Mutating an antibody Fv against a Mycoplasma glucose transporter subunit

The starting design was an antibody Fv that sat across a helical patch and a neighbouring strand of PTS glucose transporter subunit IIB from an unclassified Mycoplasma. All structures and outcomes here were computed, and none was confirmed by experiment.

Target, possibly one domain of the protein: MTKQMTKIIFLTIITLGFIWIKWNKEKKAKNTIYQSNKLPFKVEQLVSALGTKENIDNFEVKISRLVVTVKSNNKVDTEALKELKGVSGILLSSSKVSITLGEYANETLRQLEQQVK

Starting design: VH: DVQLQESGPSLVKPSQTLSLTCSVTGDSISKYRWSWIRKFPGNRLEYMGFVRPDGSAAYNPSLKSRISITRDTSKNQYYLDLNSVTTEDTATYYCANLNMGYWGQGTLVTVSA VL: DIVLTQSPATLSVTPGNSVSLSCRASQSVEEFLHWYQQKSHESPRLLIKYAKSLLSGIPSRFSGSGSGTDFTLSINSVETEDFGMYFCQQTESKISTFGGGTKLEIK

Folding the sequences together gives this model.
């Protein structure tokens, strides 16, 4: 690995660390001040947009994001995800979909656990 | 294994309504979005619109006064109605689940007197 | 409306050589750009989603790259079965649009 590639890797890590710190502060502030126990969307709409429960391997909340591990990212309907109220961002990778839900992240996880598990 | 098949007339007269049916097998149409796309002579593709899992539809603004996309979940079919057609509506019409890459065979519809 | 401009309109290639097909968007579509192949008398076949994700069953000689406004479909060592039309599609906007296509033909 060249010194230039090591430098790029370090810059990438620093950037992700800053994003993580920002998300953690936002989650704590929102969770401390108030937590929503109501969603502005039906969780069934989220499951459908993820390719139904058969496409969902795992899910967890990291700060204000719901991170879903999927069998095929090609079955994820990102247009449908963007239309859900309360979703402010989507990051798609080869096997994961990260959905920014802010104050709705914890209640989304709770309802997913009831519907998928 | 999802399969889609278009059906309907191959010849329609100007000013009439073009009505097509998409029959879907292998999965329930209530789970996903389903689209209509057409390909004009000269290989230009146009996205016409879609129906959502909740039954609501969205349309290309260039067609919105003339187009209706509906479905019947008990028959696992969805439909295209295009009103007031002209010869410029001559095209090959496809039904599709674009998100998963499933397309019907396509059906050529010719609009002529 | 987001306009997708594909170039070249026609690309002639001898089998075994590699090619790159361009798709340029009039504004950013992020990674929401997809590639199709359509052969004569066939339906479009989805090759690549989200700029880079190869669909199951598509040969590994196909690959995609790009983000934002500039996208490339690459075919390494073109085979005779690869000749036909190639379209890009964006799904960033509410109503999707397609590029005008590139015809890949035998030289």
């Amino acid at each position: 690995m060249t010194k230039q590639m090591t430098k790029i890797i370090f810059l990438t890590i620093i950037t992700l660390g800053f994003i993580w710190i920002k998300w953690n502060k936002e989650k704590k502030a929102k969770n401390t001040i108030y937590q929503s126990n109501k969603l502005p969307f039906k969780v069934e709409q989220l499951v459908s947009a993820l390719g139904t429960k058969e496409n969902i391997d795992n899910f967890e909340v990291k700060i204000s994001r719901l991170v879903v591990t999927v069998k095929s990212n090609n079955k994820v309907d990102t247009e449908a995800l963007k239309e859900l109220k309360g979703v402010s961002g989507i990051l798609l990778s080869s096997s994961k979909v990260s959905i920014t839900l802010g104050e709705y992240a914890n209640e989304t996880l709770r309802q997913l656990e009831q519907q998928v598990k | 294994d999802v399969q889609l098949q278009e059906s309907g007339p191959s010849l329609v007269k100007p000013s009439q309504t073009l009505s097509l049916t998409c029959s879907v097998t292998g999965d329930s149409i209530s789970k996903y979005r389903w689209s209509w796309i057409r390909k004009f002579p000269g290989n230009r593709l146009e996205y016409m619109g879609f129906v959502r899992p909740d039954g609501s539809a969205a349309y290309n603004p260039s067609l919105k006064s003339r187009i209706s996309i509906t479905r019947d979940t008990s028959k696992n079919q969805y439909y295209l109605d295009l009103n007031s057609v002209t010869t410029e509506d001559t095209a090959t019409y496809y039904c599709a689940n674009l998100n998963m890459g499933y397309w019907g065979q396509g059906t050529l519809v010719t609009v002529s007197a | 409306d987001i306009v997708l401009t594909q170039s070249p309109a026609t690309l002639s290639v001898t089998p075994g050589n590699s090619v790159s097909l361009s798709c340029r968007a009039s504004q950013s579509v992020e990674e929401f750009l997809h590639w199709y192949q359509q052969k004569s008398h066939e339906s479009p076949r989805l090759l690549i989603k989200y700029a880079k994700s190869l669909l199951s069953g598509i040969p590994s000689r196909f690959s995609g790259s790009g983000s934002g406004t500039d996208f490339t479909l690459s075919i390494n060592s073109v085979e005779t079965e690869d000749f036909g039309m190639y379209f890009c599609q964006q799904t960033e906007s509410k109503i999707s649009t397609f590029g005008g296509g590139t015809k890949l033909e035998i030289k």

Numbering runs sequentially along each chain, without an antibody scheme. Binder residues are marked heavy or light, and all others belong to the target.

Heavy Arg33 formed salt bridges with target Asp77 and Glu79, and heavy Arg52 with Glu83. Heavy Asn99 hydrogen-bonded to the backbone of Lys75 and Val76, heavy Met100 rested against Lys75, and heavy Lys31 and Tyr32 met target Thr52. Light Phe32 and Tyr50 lay against target Thr78, light Lys49 and Ser53 reached target Asn74 and Asn73 respectively, and light Glu92 paired with target Lys82. This design was the first lead, and each mutant was built on and compared with the current lead.

In the heavy Arg33→Leu mutant, predicted recognition of the target was far poorer. Arginine had paired with both Asp77 and Glu79, whereas the mutant could not be placed reliably on the target. Leucine offers neither charge nor side-chain hydrogen bonds, so it probably left those carboxylates without a partner. The starting design remained the lead.

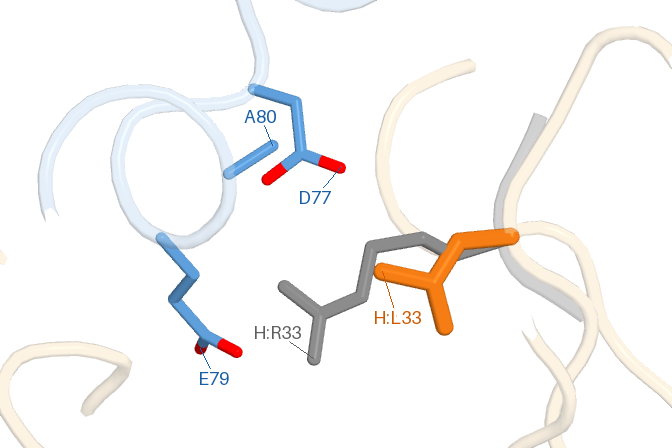
Heavy Arg33→Leu is laid onto the earlier pose, with the old side chain gray, the new one orange, and target Asp77, Glu79 and Ala80 blue. Each close-up shows one of several predicted models, with close polar atoms joined by dashes; only those that persist from model to model count as bonds in the text.

For the light Glu92→Asn mutant, the predicted strength of binding grew. This CDR-L3 residue traded a salt bridge with Lys82 for a hydrogen bond, and light Tyr50 gained contact with Asn73. Lys82 sits among acidic residues, so a neutral amide may have engaged it without repelling its neighbours. This mutant became the current lead.

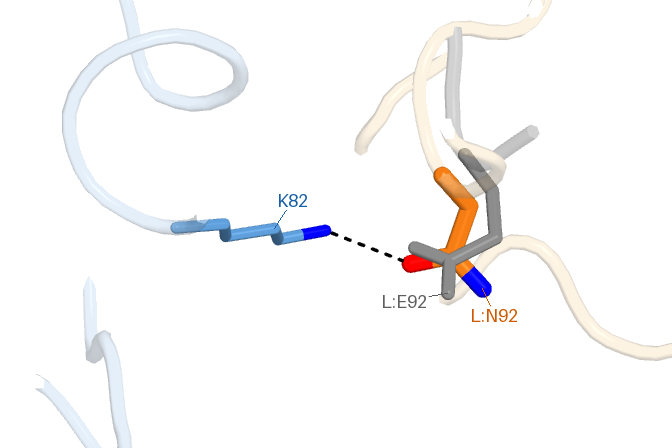
Light Glu92→Asn is shown beside target Lys82.

Carrying light Glu31→Gln, Leu55→Tyr and Ile95→Pro, the binder was predicted to bind more readily. Light Tyr55, in CDR-L2, lay against Asn74 as leucine had, while neither of the other new residues made a lasting contact. Heavy Arg33 added a salt bridge to Glu83, although light-chain contacts with Asn73 were lost. Removing another negative charge may have helped, but no single mutation could take the credit. All three were carried forward.

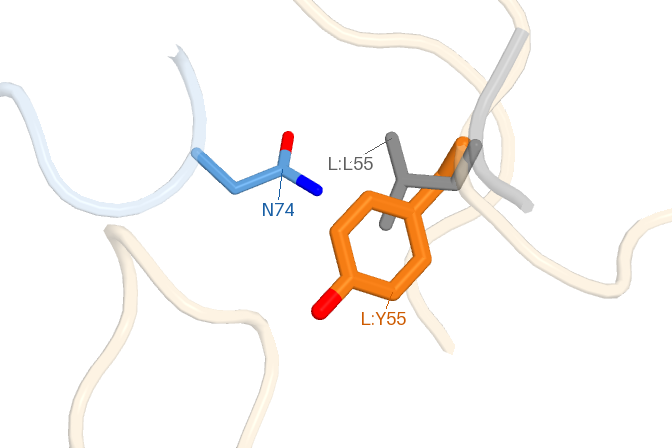
Light Leu55→Tyr is shown with target Asn74, the old binder laid onto the new pose.

In the mutant combining heavy Met100→Asp with light Tyr55→Thr and Asn92→Trp, modelled recognition was much poorer. The original residues had contacted Lys75, Asn74 and Lys82 respectively, and no dependable pose emerged without them. A bulky tryptophan might have been hard to fit beside Lys82, but the three effects could not be separated. None was kept.

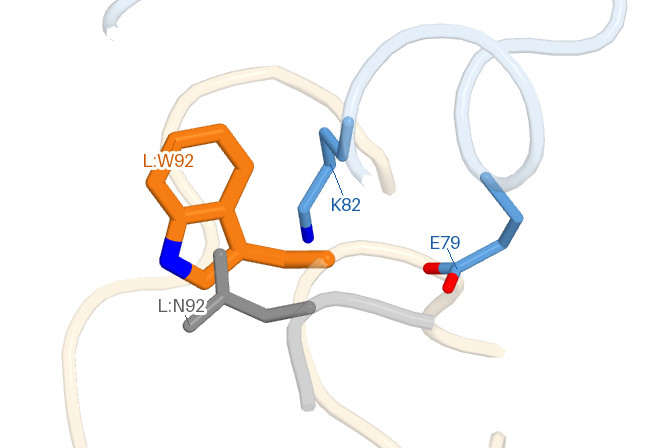
Light Asn92→Trp is shown near target Glu79 and Lys82.

For heavy Arg33→Val with light Tyr55→Asn, the expected strength of binding shrank sharply. In the current lead, the arginine bridged Asp77, Glu79 and Glu83, and the tyrosine covered Asn74. The mutant's placement was uncertain. Losing the salt bridges was a plausible cause, since replacing this arginine alone had already been costly. The lead was unchanged.

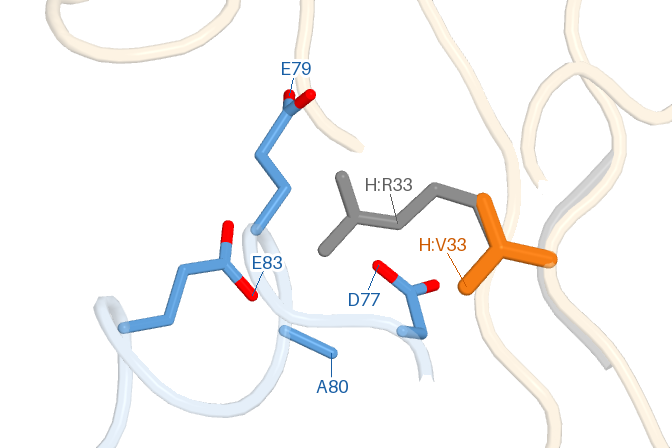
Heavy Arg33→Val is laid onto the earlier pose beside target Asp77, Glu79, Ala80 and Glu83.

With heavy Met100→Asp and light Lys94→Tyr, the binder was predicted to bind less readily. The aspartate in CDR-H3 formed a salt bridge with Lys75. However, light Lys94 in CDR-L3 had paired with Glu83, and tyrosine found no stable contact there. Light Tyr50 also lost a hydrogen bond to Thr78. The gains apparently did not cover the losses, and the pair was dropped.

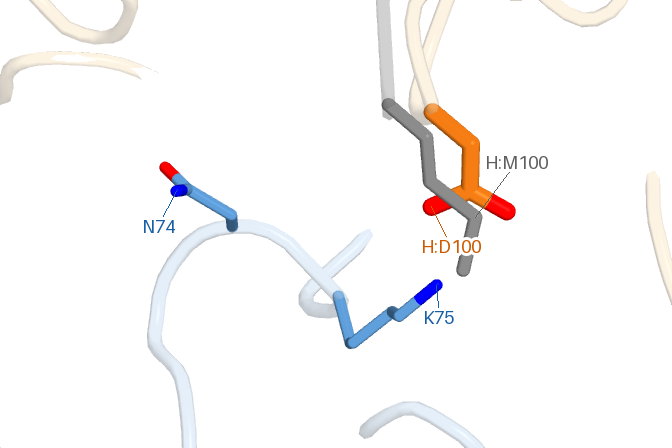
Heavy Met100→Asp is shown with target Asn74 and Lys75.

In the mutant with heavy Arg33→Ala and light Tyr50→Phe, computed recognition was far poorer. Alanine removed the group that had bridged three target acids, and phenylalanine lacked the hydroxyl of a CDR-L2 tyrosine that had hydrogen-bonded to Thr78. No trustworthy pose remained. The arginine loss could have sufficed, so the value of the hydroxyl stayed unknown. Neither mutation was retained.

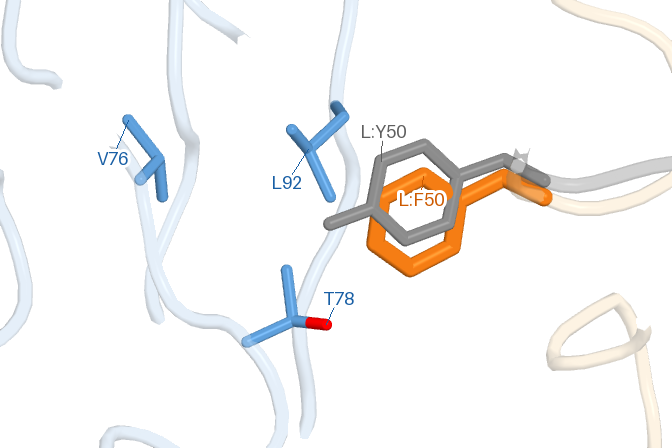
Light Tyr50→Phe is laid onto the earlier pose near target Val76, Thr78 and Leu92.

For heavy Arg33→Asn with heavy Met100→Ile, predicted binding strength fell steeply. The lead's salt bridges and its methionine contact with Lys75 gave way to an uncertain arrangement. Asparagine is polar but short and uncharged, which suggested that polarity alone could not replace arginine, though isoleucine may have contributed. The current lead stood.

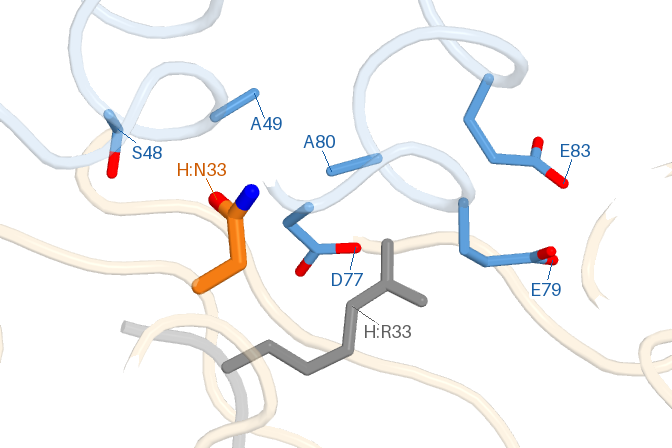
Heavy Arg33→Asn is shown among target residues including Ser48, Asp77, Glu79 and Glu83.

Given heavy Asn99→Asp and light Tyr55→Arg, the binder was expected to bind far less readily. In the current lead, this CDR-H3 asparagine hydrogen-bonded to the backbone of Asn74 and Val76 and lay against Asp77, while the tyrosine touched Asn74. The mutant could not be positioned with confidence. Aspartate lacks the amide's hydrogen-bond donor and may have been repelled by Asp77. Both mutations were discarded.

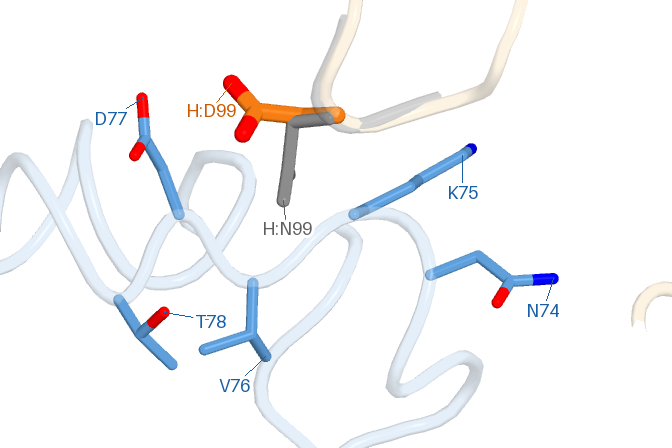
Heavy Asn99→Asp is laid onto the earlier pose along target Asn74 to Thr78.

In the heavy Arg33→Phe mutant, predicted recognition was poorer. The ring settled against Ala80 and Glu83, but all three salt bridges disappeared, as did CDR-H3 contacts with Lys75 and Val76. The penalty was smaller than leucine's had been against the starting design, perhaps because a broad ring preserved some packing. Arginine stayed at this CDR-H1 position.

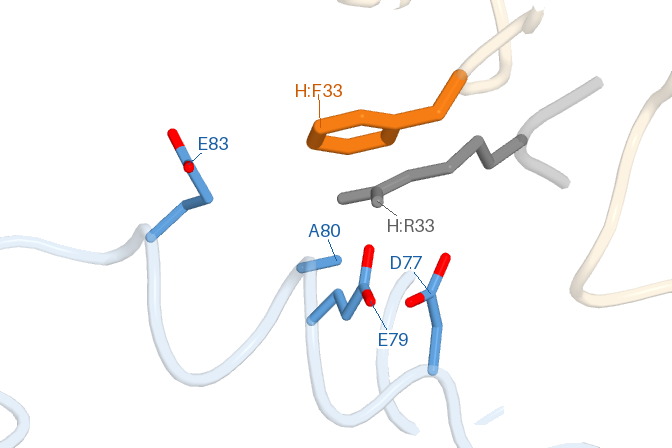
Heavy Arg33→Phe is shown with target Asp77, Glu79, Ala80 and Glu83.

For heavy Asp54→Asn with light Phe32→Leu, the modelled strength of binding shrank. Heavy position 54, in CDR-H2, only grazed Gln45 in either form. In CDR-L1, phenylalanine had spanned Thr78 and Lys82, whereas leucine reached only Thr78. Reduced packing was the more visible explanation, although it was not isolated. The pair was set aside.

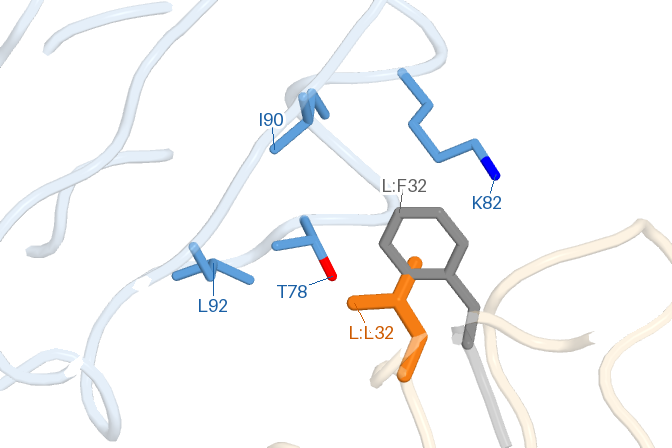
Light Phe32→Leu is shown near target Thr78, Lys82, Ile90 and Leu92.

Bearing heavy Asn99→Leu and light Tyr55→Arg, the binder was predicted to bind less readily. Leucine lay along Asn74 to Asp77 without the asparagine's hydrogen bonds, and arginine scarcely reached Asn74, which tyrosine had covered. The same light mutation had fared much worse alongside heavy Asp99, so a neutral residue seemed better tolerated than an acid next to target Asp77. The lead did not change.

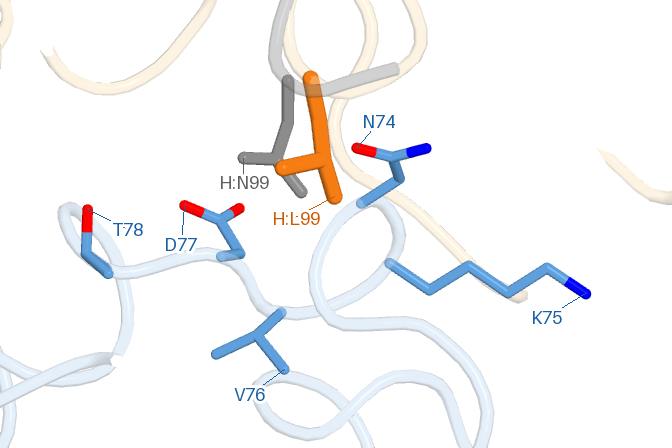
Heavy Asn99→Leu is shown along target Asn74 to Thr78.

In the light Phe32→Tyr mutant, predicted recognition was essentially intact. Tyrosine kept the contact with Lys82 but gave up the one with Thr78. Either aromatic ring appeared acceptable, with no evident benefit from the hydroxyl, and the current lead kept phenylalanine.

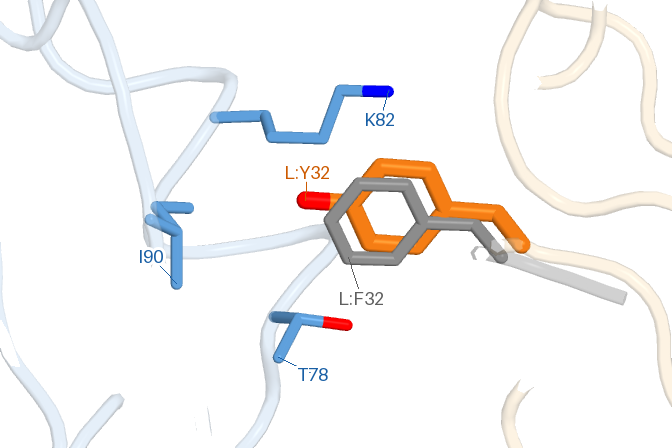
Light Phe32→Tyr is shown with target Thr78, Lys82 and Ile90.

For light Phe32→Leu with light Lys94→Phe, computed binding strength shrank greatly. This time leucine preserved contact with both Thr78 and Lys82, but light Phe94 lost the lysine's hold on Glu83, and light Tyr50 lost its hydrogen bond to Thr78. Both mutants lacking this lysine had fallen behind, which pointed to its salt bridge, although each carried a second mutation. Neither change was kept.

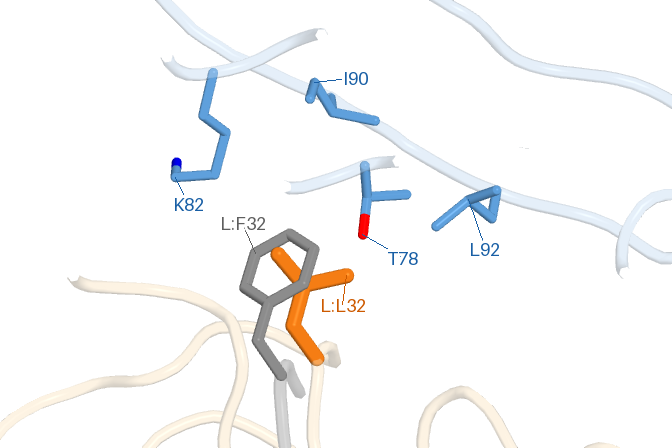
Light Phe32→Leu is shown beside target Thr78, Lys82, Ile90 and Leu92.

With light Ser53→Met and Thr91→Arg, the binder was predicted to bind more readily. The CDR-L2 serine had no persistent contact in the current lead, whereas the longer, nonpolar methionine reached Leu92 and Ser93 of the target. In CDR-L3, arginine kept threonine's contact with Glu79 and added a salt bridge. Either gain might have outweighed the contacts that heavy Asn99 and light Tyr55 lost. Both mutations entered the lead.

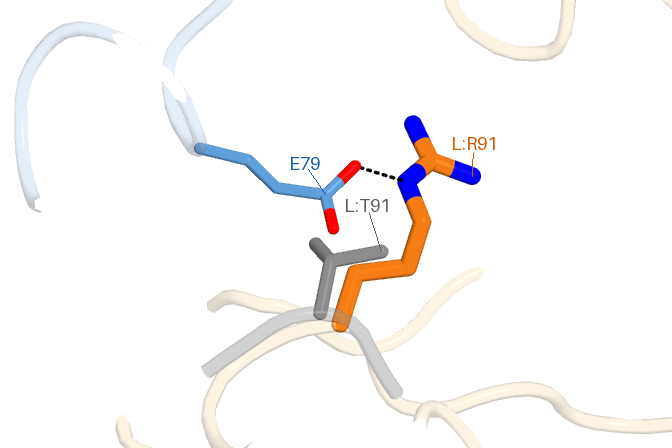
Light Thr91→Arg is shown beside target Glu79.

In the mutant with heavy Gly101→Asp and light Ser96→Arg, predicted recognition was better. Neither original residue had engaged the target consistently. The new CDR-L3 arginine formed a salt bridge with Glu79, while the CDR-H3 aspartate merely brushed Asn74. Heavy Leu98 came against Lys75 and Asp77 as heavy Met100 lost its contacts and heavy Arg33 released Glu83. The new salt bridge was an appealing explanation, but the mutations were never tested apart. Both were kept.

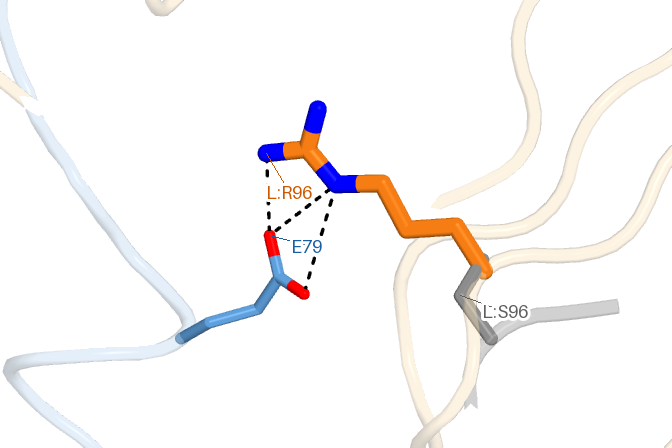
Light Ser96→Arg is shown beside target Glu79.

This mutant was the best overall, with a confidently modelled interface and predicted binding far better than at the start. It carried heavy Gly101→Asp and the light mutations Glu31→Gln, Ser53→Met, Leu55→Tyr, Thr91→Arg, Glu92→Asn, Ile95→Pro and Ser96→Arg.

Final design: VH: DVQLQESGPSLVKPSQTLSLTCSVTGDSISKYRWSWIRKFPGNRLEYMGFVRPDGSAAYNPSLKSRISITRDTSKNQYYLDLNSVTTEDTATYYCANLNMDYWGQGTLVTVSA VL: DIVLTQSPATLSVTPGNSVSLSCRASQSVEQFLHWYQQKSHESPRLLIKYAKMLYSGIPSRFSGSGSGTDFTLSINSVETEDFGMYFCQQRNSKPRTFGGGTKLEIK

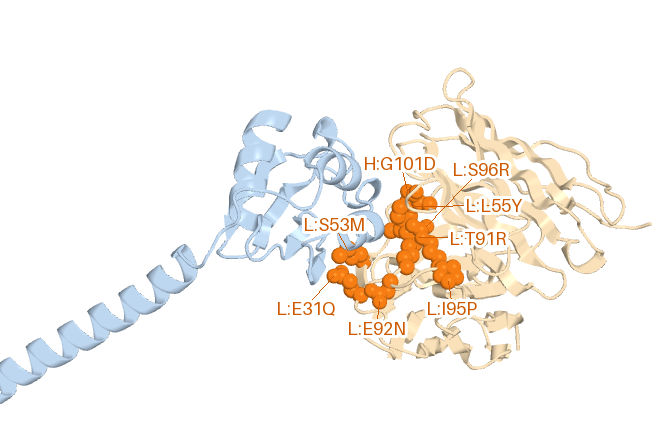
The final complex shows the target in pale blue and the binder in pale orange, with side chains that differ from the start as orange spheres.

Above all, the predictions favored long, positive side chains facing target Asp77, Glu79 and Glu83. Heavy Arg33 had the clearest support, joined in the final interface by light Lys94 and Arg96. Light Arg91 bridged Glu79 when introduced but was not among the main final contacts.

Around these charges, the predictions favored aromatic rings at light positions 32 and 50 against target Thr78, and a long nonpolar side chain at light 53 against target Leu92. Heavy Tyr32 and Leu98 supplied packing at target Lys75. Neutral amides suited light 92 beside Lys82, light 31 beside the Leu92 backbone, and heavy 99 beside Asn74.

The predictions argued against uncharged replacements for heavy Arg33 and against an acid at light 92. Less directly, through paired mutations, they also disfavored an acid at heavy 99, leucine at light 32, and aromatic replacements for light Lys94.